# Side-chain changes in an antibody Fv designed against a HicB-like antitoxin

## The starting interface

The starting design is an antibody Fv modelled against a helix and an adjoining strand of a HicB-like antitoxin domain-containing protein from Candidatus Vogelbacteria. Nothing here has been measured: all structures and all effects on binding are computed predictions.

Target sequence: MKLKQKIYNYTAIFEPDMERGGYVVKVPALPGCVTQGDNLDDAQMNAREAIELYVEYMKDAKKQIPIEHRGRVIIDIPVAV

Starting design: VH: QVQLVQSGAEVKKPGSSVKVSCKASGGTLNNFVLSWVRQAPGQGLEWMGWIIPFLDRINYAQKFQGRVIITADESSNTAYMELNSLKSEDTAVYYCAKITRNYDPGSTSRSAPYIDIWGQGTMVTVSS VL: DIVLTQTPLSLPVSLGDQASISCRSSQSLDDDDYDNNLHWYLQKPGQSPKLLIYKVSNRASGVPDRFSGSGSGTDFTLKISRVEAEDLGVYFCSQVGDKRISTFGAGTKLELK

Modelled complex:
């Protein structure tokens, strides 16, 4: 039997890229972890690769791996000016 | 789909330096594991080092430590490999290549990394 | 450092023959972090290497099913069931380790008798 891999979960935010098309992906818990993809599936796969590289680096450098806090919400707040 | 396009062939004298470029299209080089591999005429493949630009991480093969400099420029989506103090045995085709992992949909298991995309190669000839 | 030893270094064939190429690793490639950490590349004359098989037995896109890979631990095999002219060239086995250090076998030249 091989040893278990640790599972880390991070929120990824996909925003349409109006200049290039597709999506830009940001990972709030991982500062500087930004990527893109030509479509949602491509962007999701690229984000997984970038996140994995980031977390591997933190482990190799013996740095504390960021943990996402629970309870994040997304709310539309309308305002009139 | 990712493509890697390298600069043209170069002829150099011993003791000089060469800087090979590798421009990515169809992907963001800043997030790649971008590896450099060379192949002397009639010989096998030899790993030189890699860069992960967005993490500012670089790893050089011990053989090339002190002679090779690998950099990346995010704004041009281009990586560079510079090899200094050239010798005749540095005559080779130099490749940039992307290391990736295959991720099955819905899988969390960690798969082995591999090189999936190679640049076309840059012939560097070192002769007096 | 991992060493990959390919045999044979030269493999003369006739078209239509079955071909078999061996790759032996100095260390087991079935570690706890990585499964199936052995890959195969074909380099045709004047071209860059091209991914043929990844993770021991998975054919890359566009690779015909006459190519198959097998093995585990330290011993791996690439088979071509019926060699065609387009299959001629040099075959490399390779692995990428934890630090993403790439190692390559010396190559096996598949050539006509």
């Amino acid at each position: 039997m091989k040893l278990k891999q640790k599972i880390y979960n991070y929120t990824a935010i996909f925003e349409p890229d109006m200049e290039r098309g597709g999506y830009v992906v940001k990972v709030p818990a991982l500062p500087g972890c930004v990527t893109q993809g030509d479509n949602l599936d491509d962007a999701q796969m690229n984000a997984r690769e970038a996140i994995e590289l980031y977390v591997e680096y933190m482990k190799d450098a013996k740095k504390q791996i960021p943990i996402e806090h629970r309870g994040r919400v997304i709310i539309d707040i309308p305002v009139a000016v | 789909q990712v493509q890697l396009v390298q600069s043209g062939a170069e002829v150099k004298k011993p003791g000089s330096s060469v800087k090979v470029s590798c421009k990515a299209s169809g992907g963001t080089l800043n997030n790649f594991v971008l590896s450099w591999v060379r192949q002397a005429p009639g010989q096998g493949l030899e790993w030189m080092g890699w860069i992960i630009p967005f993490l500012d991480r670089i790893n050089y093969a011990q053989k090339f430590q002190g002679r090779v400099i690998i950099t990346a420029d995010e704004s041009s989506n281009t990586a560079y490999m510079e090899l200094n103090s050239l010798k005749s045995e540095d005559t080779a085709v130099y490749y940039c290549a992307k290391i990736t992992r295959n991720y099955d949909p819905g899988s969390t298991s960690r798969s082995a990394p591999y090189i999936d995309i190679w640049g076309q190669g840059t012939m560097v000839t070192v002769s007096s | 450092d991992i060493v990959l030893t390919q045999t044979p270094l030269s493999l003369p064939v006739s078209l239509g023959d079955q071909a078999s190429i061996s790759c032996r690793s100095s260390q087991s490639l079935d570690d706890d972090d990585y499964d199936n950490n052995l890959h195969w590349y074909l380099q045709k004359p004047g071209q860059s290497p091209k991914l043929l098989i990844y993770k021991v037995s998975n054919r890359a896109s566009g690779v015909p099913d006459r190519f198959s890979g097998s093995g585990s631990g330290t011993d791996f095999t690439l088979k071509i069931s019926r060699v065609e002219a387009e299959d001629l060239g040099v075959y490399f086995c390779s692995q990428v380790g934890d630090k993403r250090i790439s190692t390559f076998g010396a190559g096996t030249k598949l050539e006509l008798k």

Residues are numbered sequentially along each chain, not by an antibody scheme. The target helix presents a hydrophobic patch of Ala50, Leu53, Tyr54 and Tyr57, covered by heavy-chain Val33, Ile52, Phe54 and Leu55. Beside it runs an acidic stripe of target Glu49, Glu52, Glu56 and Asp60, met by heavy-chain Lys98, Arg101, Arg110 and Arg57 and by light-chain Arg100. Heavy-chain Tyr103 lies along the helix, CDR-H1 reaches the target strand at Val34 to Gln36, and CDR-L1 sits near the target's N terminus.

Each mutant is made from, and compared with, the best design so far, called the incumbent.

## CDR-H3 and the rim of the site

Heavy-chain I99N/T100E/R101I is predicted to diminish binding sharply. In the incumbent, Ile99 only grazes target Glu49, Thr100 hydrogen-bonds to it, and Arg101 forms salt bridges with target Glu52 and Glu56. The mutant cannot be placed reliably. Removing a positive charge and adding a negative one beside the acidic stripe is a likely cause, and the starting design remains the incumbent.

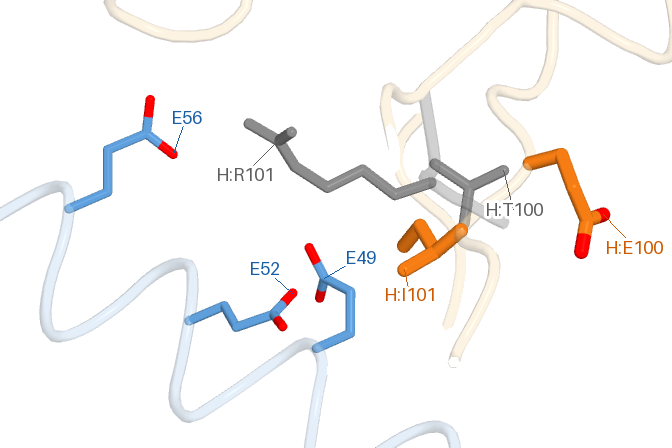
Heavy-chain R101I and T100E near target Glu49, Glu52 and Glu56, with old side chains in gray, new ones in orange and target residues in blue. Dashes in these pictures mark polar contacts in a single prediction; the text goes by what most predictions agree on, which may be fewer bonds.

Heavy-chain T28Y/D104I with light-chain D32F is predicted to improve binding. Heavy-chain position 28 trades a hydrogen bond to target Gln36 for packing against Thr35 and Gln36, while Ile104 keeps the backbone hydrogen bond to target Arg48. Light-chain Phe32, like the aspartate before it, only skims the target's N terminus. Broader coverage of the strand may help, as may shedding negative charge near an acidic surface, but no change is isolated. All three are carried forward.

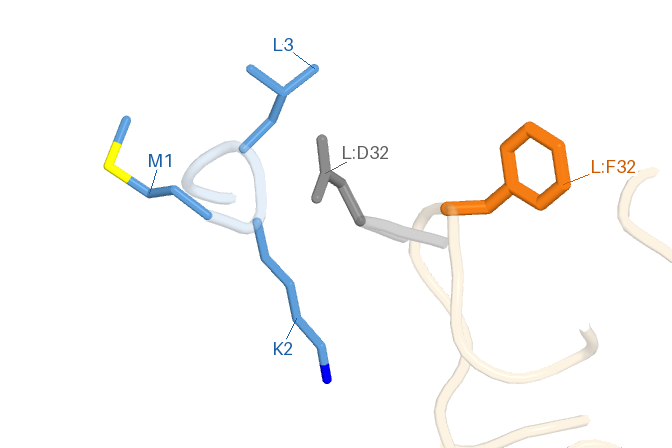
Light-chain D32F beside target Met1, Lys2 and Leu3.

With heavy-chain R110Y alone, the modelled interface deteriorates markedly. The salt bridge to target Glu56 gives way to a tyrosine contact with target Gln5. Heavy-chain Arg101 also loses its hold on target Glu52, and heavy-chain Tyr103 its packing against Glu49. This suggests that Arg110 both supplies charge and helps seat CDR-H3, and the arginine stays.

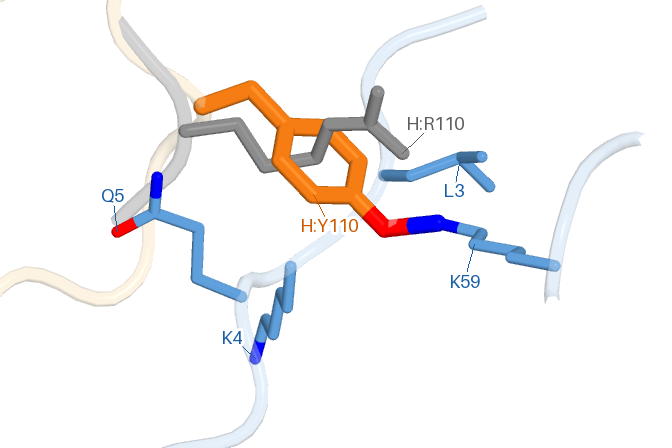
Heavy-chain R110Y with target Leu3, Lys4, Gln5 and Lys59, the old binder superposed on the new pose.

Heavy-chain Y103Q/R110H with light-chain R100I gives a far poorer predicted binder and is discarded. Tyr103 normally rests against target Met45, Arg48, Glu49 and Glu52 and hydrogen-bonds to Glu52, while both arginines pair with target Glu56. No dependable pose emerges, plausibly because glutamine lacks the ring's surface and neither isoleucine nor a mostly neutral histidine replaces the charge.

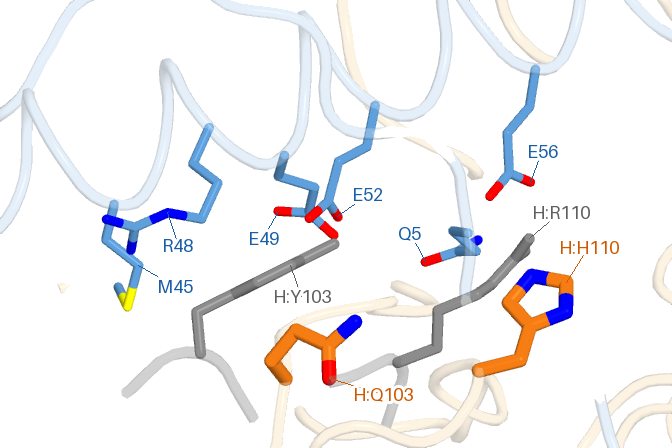
Heavy-chain Y103Q and R110H with target Gln5, Met45, Arg48, Glu49, Glu52 and Glu56.

Heavy-chain L55M/R101N/Y103F is computed to be strongly unfavorable. Its placement is uncertain, so any explanation rests on the old contacts. Asparagine cannot reproduce the salt bridges of Arg101, phenylalanine lacks the hydroxyl for bonding to target Glu52, and methionine may fit the hydrophobic patch less snugly than Leu55. The incumbent stands.

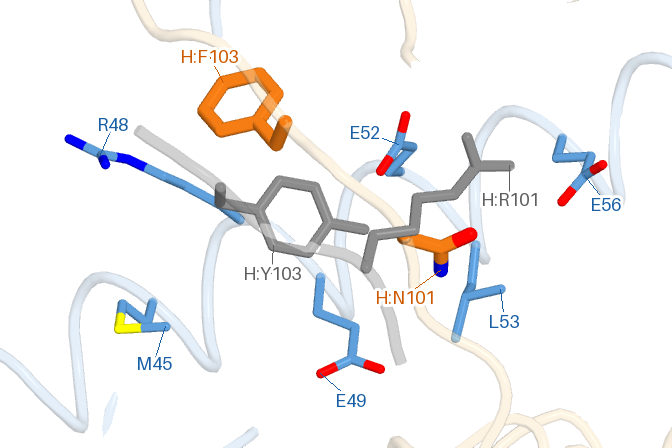
Heavy-chain Y103F and R101N along target Met45, Arg48, Glu49, Glu52, Leu53 and Glu56.

## CDR-H2 and the hydrophobic patch

Heavy-chain G27D/R57L/I99M is predicted to impair binding severely. In the incumbent, Arg57 lies against target Tyr57, whereas Gly27 and Ile99 make only glancing contact with target Gln36 and Glu49, respectively. The mutant has no trustworthy pose and is dropped. Its more negative charge may suit the target poorly, though the loss of a flexible glycine could also matter.

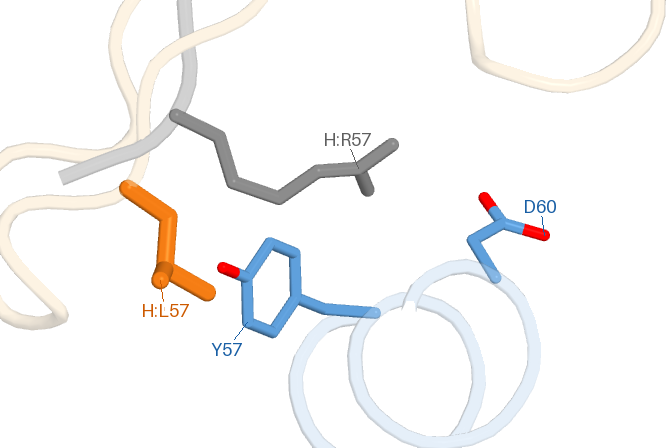
Heavy-chain R57L beside target Tyr57 and Asp60.

Combining heavy-chain L55Y/R101K with light-chain R100S yields a much poorer predicted binder. Leu55 had nestled among target Leu53, Tyr54 and Tyr57, and both arginines had engaged the acidic stripe; the new contacts cannot be assigned with confidence. Tyrosine may crowd the patch, lysine keeps the charge but not arginine's hydrogen-bonding geometry, and serine cannot form a salt bridge with target Glu56. None is retained.

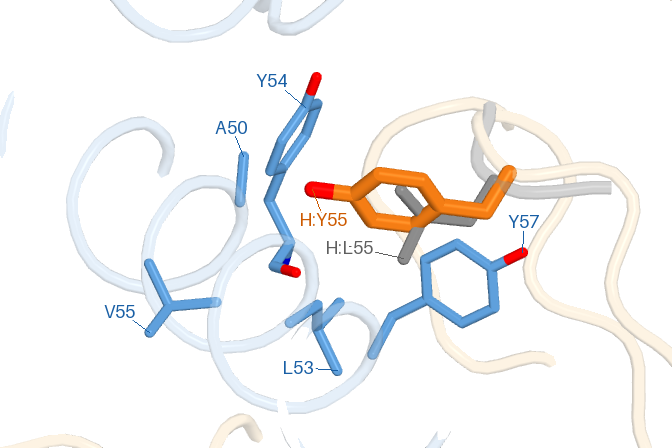
Heavy-chain L55Y, overlaid on the earlier design's pose, with target Ala50, Leu53, Tyr54, Val55 and Tyr57.

Heavy-chain F54G/S107T/R110V is predicted to diminish binding greatly and is set aside. Phe54 covers target Cys33, Ala50, Leu53 and Tyr54 in the incumbent, and Ser107 makes a backbone hydrogen bond with target Arg48. Threonine could in principle keep that bond, so the missing ring and the missing charge at 110 are likelier reasons why no convincing complex forms.

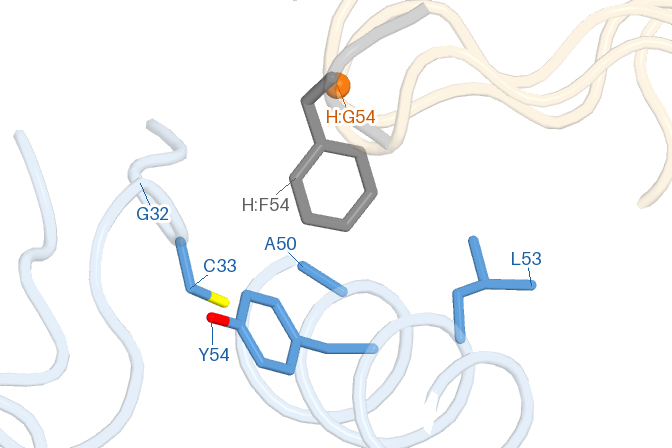
Heavy-chain F54G, overlaid on the earlier design's pose, with target Gly32, Cys33, Ala50, Leu53 and Tyr54.

## The helix face and its flanks

For heavy-chain Y28L/T108V with light-chain F32N, the computed effect is highly unfavorable. Beforehand, Tyr28 lies on the target strand, Thr108 contacts target Ile7, and light-chain Phe32 brushes target Lys2. The mutant's pose is unresolved, and these peripheral contacts do not readily explain so large a loss. The incumbent is kept.

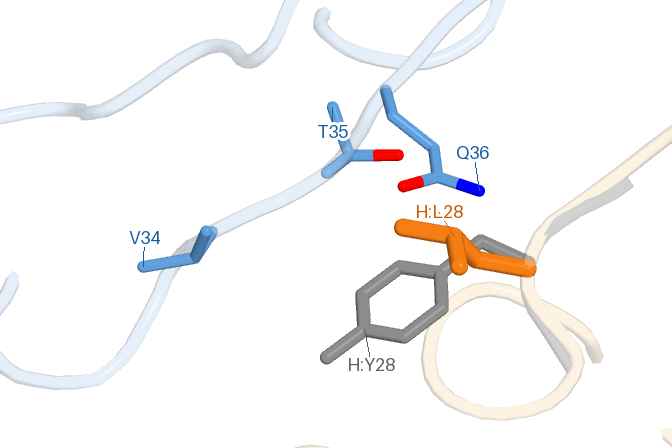
Heavy-chain Y28L, placed on the earlier design's pose, beside target Val34, Thr35 and Gln36.

The single change heavy-chain Y103I is predicted to impair binding profoundly. The tyrosine reaches from target Met45 to Glu52, and without it the Fv finds no reliable position. Hydrophobicity alone appears insufficient here, since a branched aliphatic side chain offers neither a flat ring nor a hydroxyl for Glu52. Tyr103 stays.

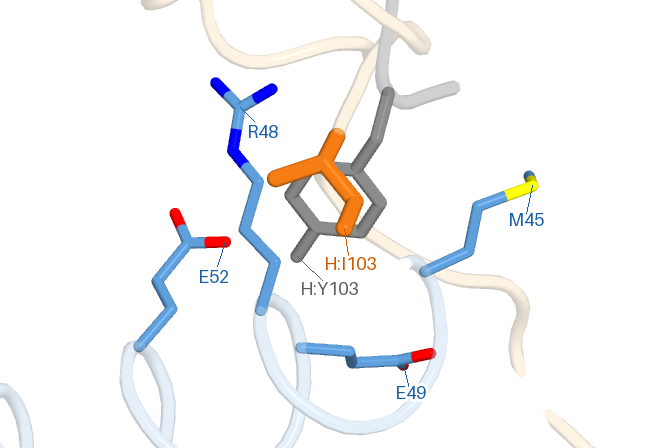
Heavy-chain Y103I with target Met45, Arg48, Glu49 and Glu52.

Under heavy-chain R57V/I99H/S109T, the modelled interface deteriorates substantially. Val57 still meets target Tyr57, but positions 99 and 109 lose their faint contacts and the Fv shifts. Heavy-chain Tyr28 and Asn31 stop packing against target Thr35, and Asn31 moves its hydrogen bond from the backbone of target Val34 to that of Gln36. New contacts from heavy-chain Asn31 and Arg101 to target Asn46 apparently do not compensate, and the mutant is dropped.

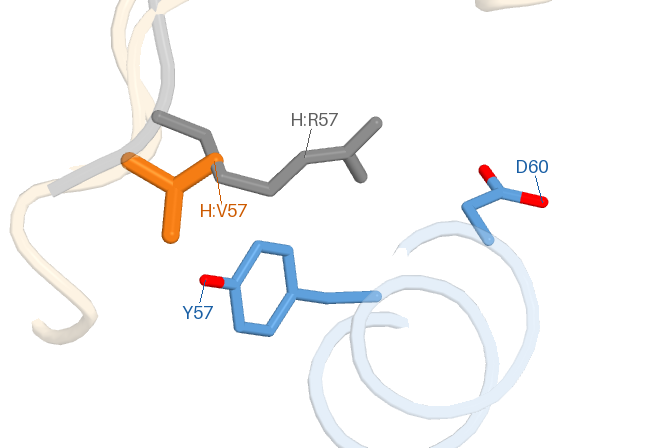
Heavy-chain R57V next to target Tyr57 and Asp60.

Light-chain D33G is a far poorer predicted binder and is not kept. The aspartate scarcely reaches target Gln5 and the glycine scarcely reaches target Leu3, so local contacts do not account for the result. The pose moves, however, separating heavy-chain Asn31 from target Ala50 and heavy-chain Phe54 from target Tyr54. Glycine may loosen CDR-L1 and alter how the whole Fv sits.

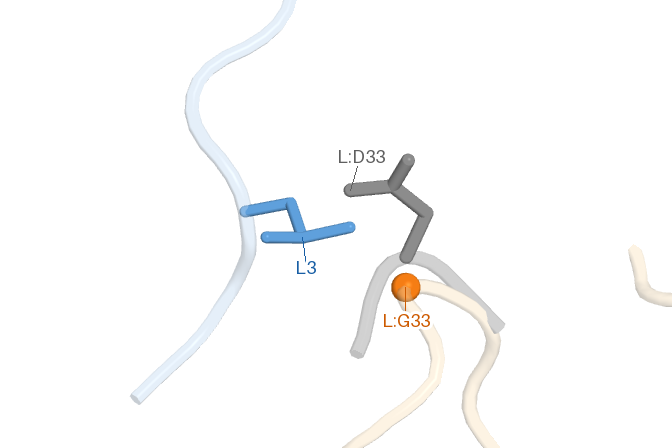
Light-chain D33G near target Leu3.

Heavy-chain V33F/F54Y/Y103W is computed to be very unfavorable. Each change enlarges a residue already fitted against the target: Val33 at Leu53, Phe54 on the hydrophobic patch, and Tyr103 along the helix. No credible pose is found. Crowding is a reasonable inference, though it cannot be pinned on one position, and the original residues remain.

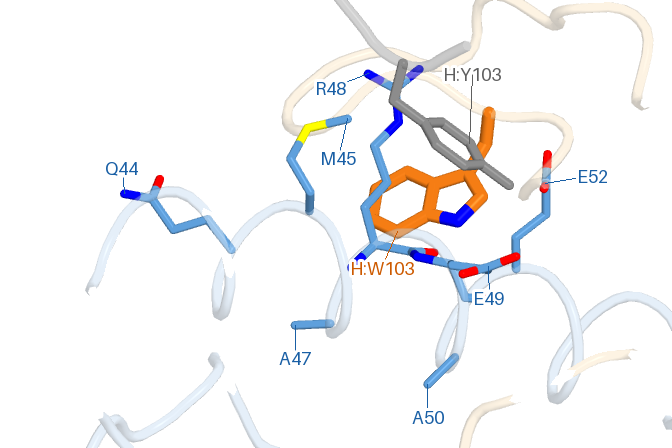
Heavy-chain Y103W, superposed on the earlier design's pose, with target residues including Met45, Arg48, Glu49 and Glu52.

On its own, heavy-chain F54I is predicted to diminish binding steeply. The Fv is left without a well-defined position. Isoleucine is hydrophobic but probably too short to span target Cys33, Ala50, Leu53 and Tyr54 as the phenyl ring does, and Phe54 is retained.

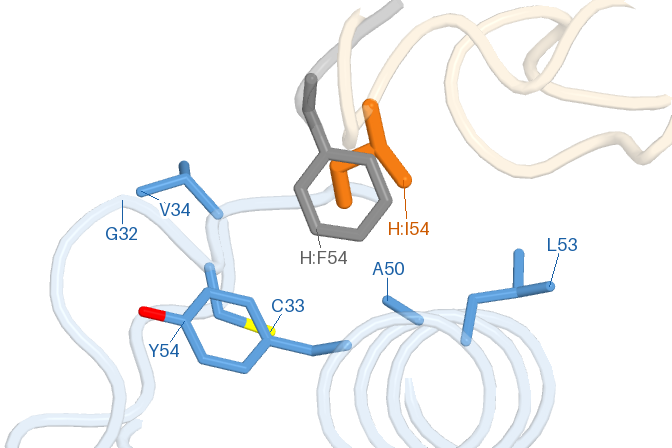
Heavy-chain F54I with target Gly32, Cys33, Val34, Ala50, Leu53 and Tyr54.

## CDR-H1 and the edge of the acidic stripe

Heavy-chain N31T is predicted to boost binding. Threonine keeps the hydrogen bond to target Thr35 and the packing against Thr35 and Ala50, but gives up the bond to the Val34 backbone. Elsewhere, heavy-chain Gln1 and Asn102 gain backbone hydrogen bonds with target Asp38 and Glu49, while heavy-chain Lys98 and Ile104 lose their links to target Glu49 and Arg48. This mixed exchange gives no clear explanation, although the compact threonine may fit better between strand and helix. The mutant becomes the incumbent.

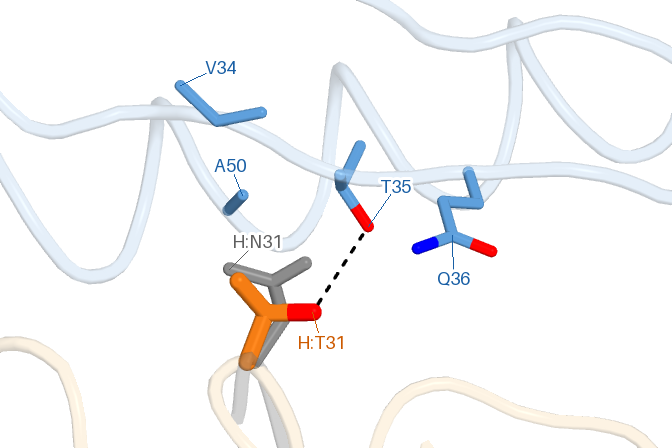
Heavy-chain N31T with target Val34, Thr35, Gln36 and Ala50.

With heavy-chain F32S/R57Y and light-chain F32D, the modelled interface improves. In the incumbent, heavy-chain Arg57 now forms salt bridges with target Glu56 and Asp60 besides touching target Tyr57. The incoming tyrosine lies against target Tyr57 and Asp60 and hydrogen-bonds to Asp60. Heavy-chain Ser32 grazes target Leu53, where the phenylalanine had no consistent contact, and light-chain Asp32 makes no lasting contact.

Heavy-chain Ile104 regains its bond to target Arg48, while the hydrogen bonds from heavy-chain Gln1, Thr100 and Asn102 disappear. Tyrosine may suit heavy-chain position 57 because it combines packing with a polar tip, which leucine and valine lack, but its contribution is not isolated. All three changes are carried forward.

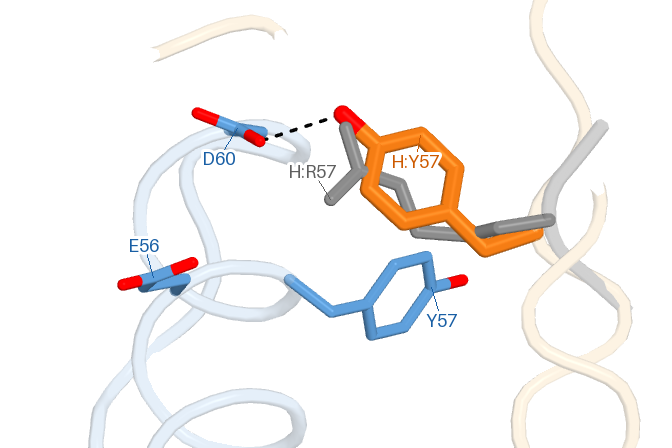
Heavy-chain R57Y with target Glu56, Tyr57 and Asp60.

## The whole interface

The best design overall carries heavy-chain T28Y/N31T/F32S/R57Y/D104I, with the light chain back at its starting sequence. It is a far better predicted binder than the starting design, and its interface is modelled with confidence.

Final design: VH: QVQLVQSGAEVKKPGSSVKVSCKASGGYLNTSVLSWVRQAPGQGLEWMGWIIPFLDYINYAQKFQGRVIITADESSNTAYMELNSLKSEDTAVYYCAKITRNYIPGSTSRSAPYIDIWGQGTMVTVSS VL: DIVLTQTPLSLPVSLGDQASISCRSSQSLDDDDYDNNLHWYLQKPGQSPKLLIYKVSNRASGVPDRFSGSGSGTDFTLKISRVEAEDLGVYFCSQVGDKRISTFGAGTKLELK

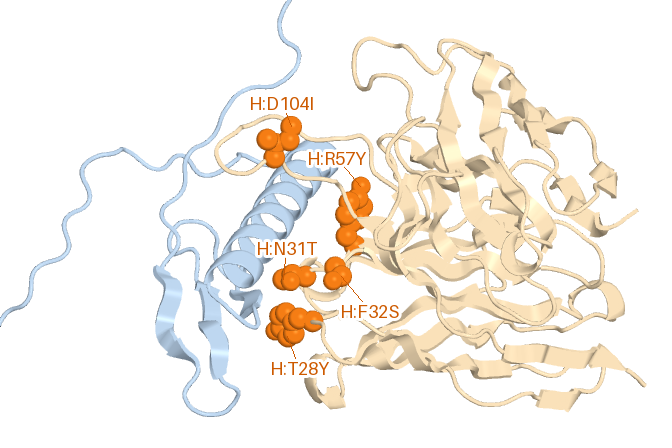
The final complex, with the target in pale blue, the binder in pale orange and side chains that differ from the start as orange spheres.

The predictions favor a binder that lays aromatic rings on the target helix and meets its acidic stripe with positive charge. Single changes give the clearest support for heavy-chain Phe54 on the hydrophobic patch, Tyr103 along the helix with its hydroxyl toward target Glu52, and Arg110 opposite target Glu56. Heavy-chain Arg101 and light-chain Arg100 add to the charge pairing, and heavy-chain Val33 and Leu55 supply aliphatic packing around target Leu53, though these are varied only in combination. Light-chain Lys99, never varied, pairs with target Asp60 in the final model.

At the rim, the predictions favor threonine at heavy-chain position 31 and, less certainly, tyrosines at heavy-chain positions 28 and 57. They disfavor stripping the arginines that face target Glu52 and Glu56 from CDR-H3 or CDR-L3, exchanging the central aromatics for aliphatic residues, enlarging several core side chains at once, and placing glycine at light-chain position 33, despite that residue's minimal contact with the target.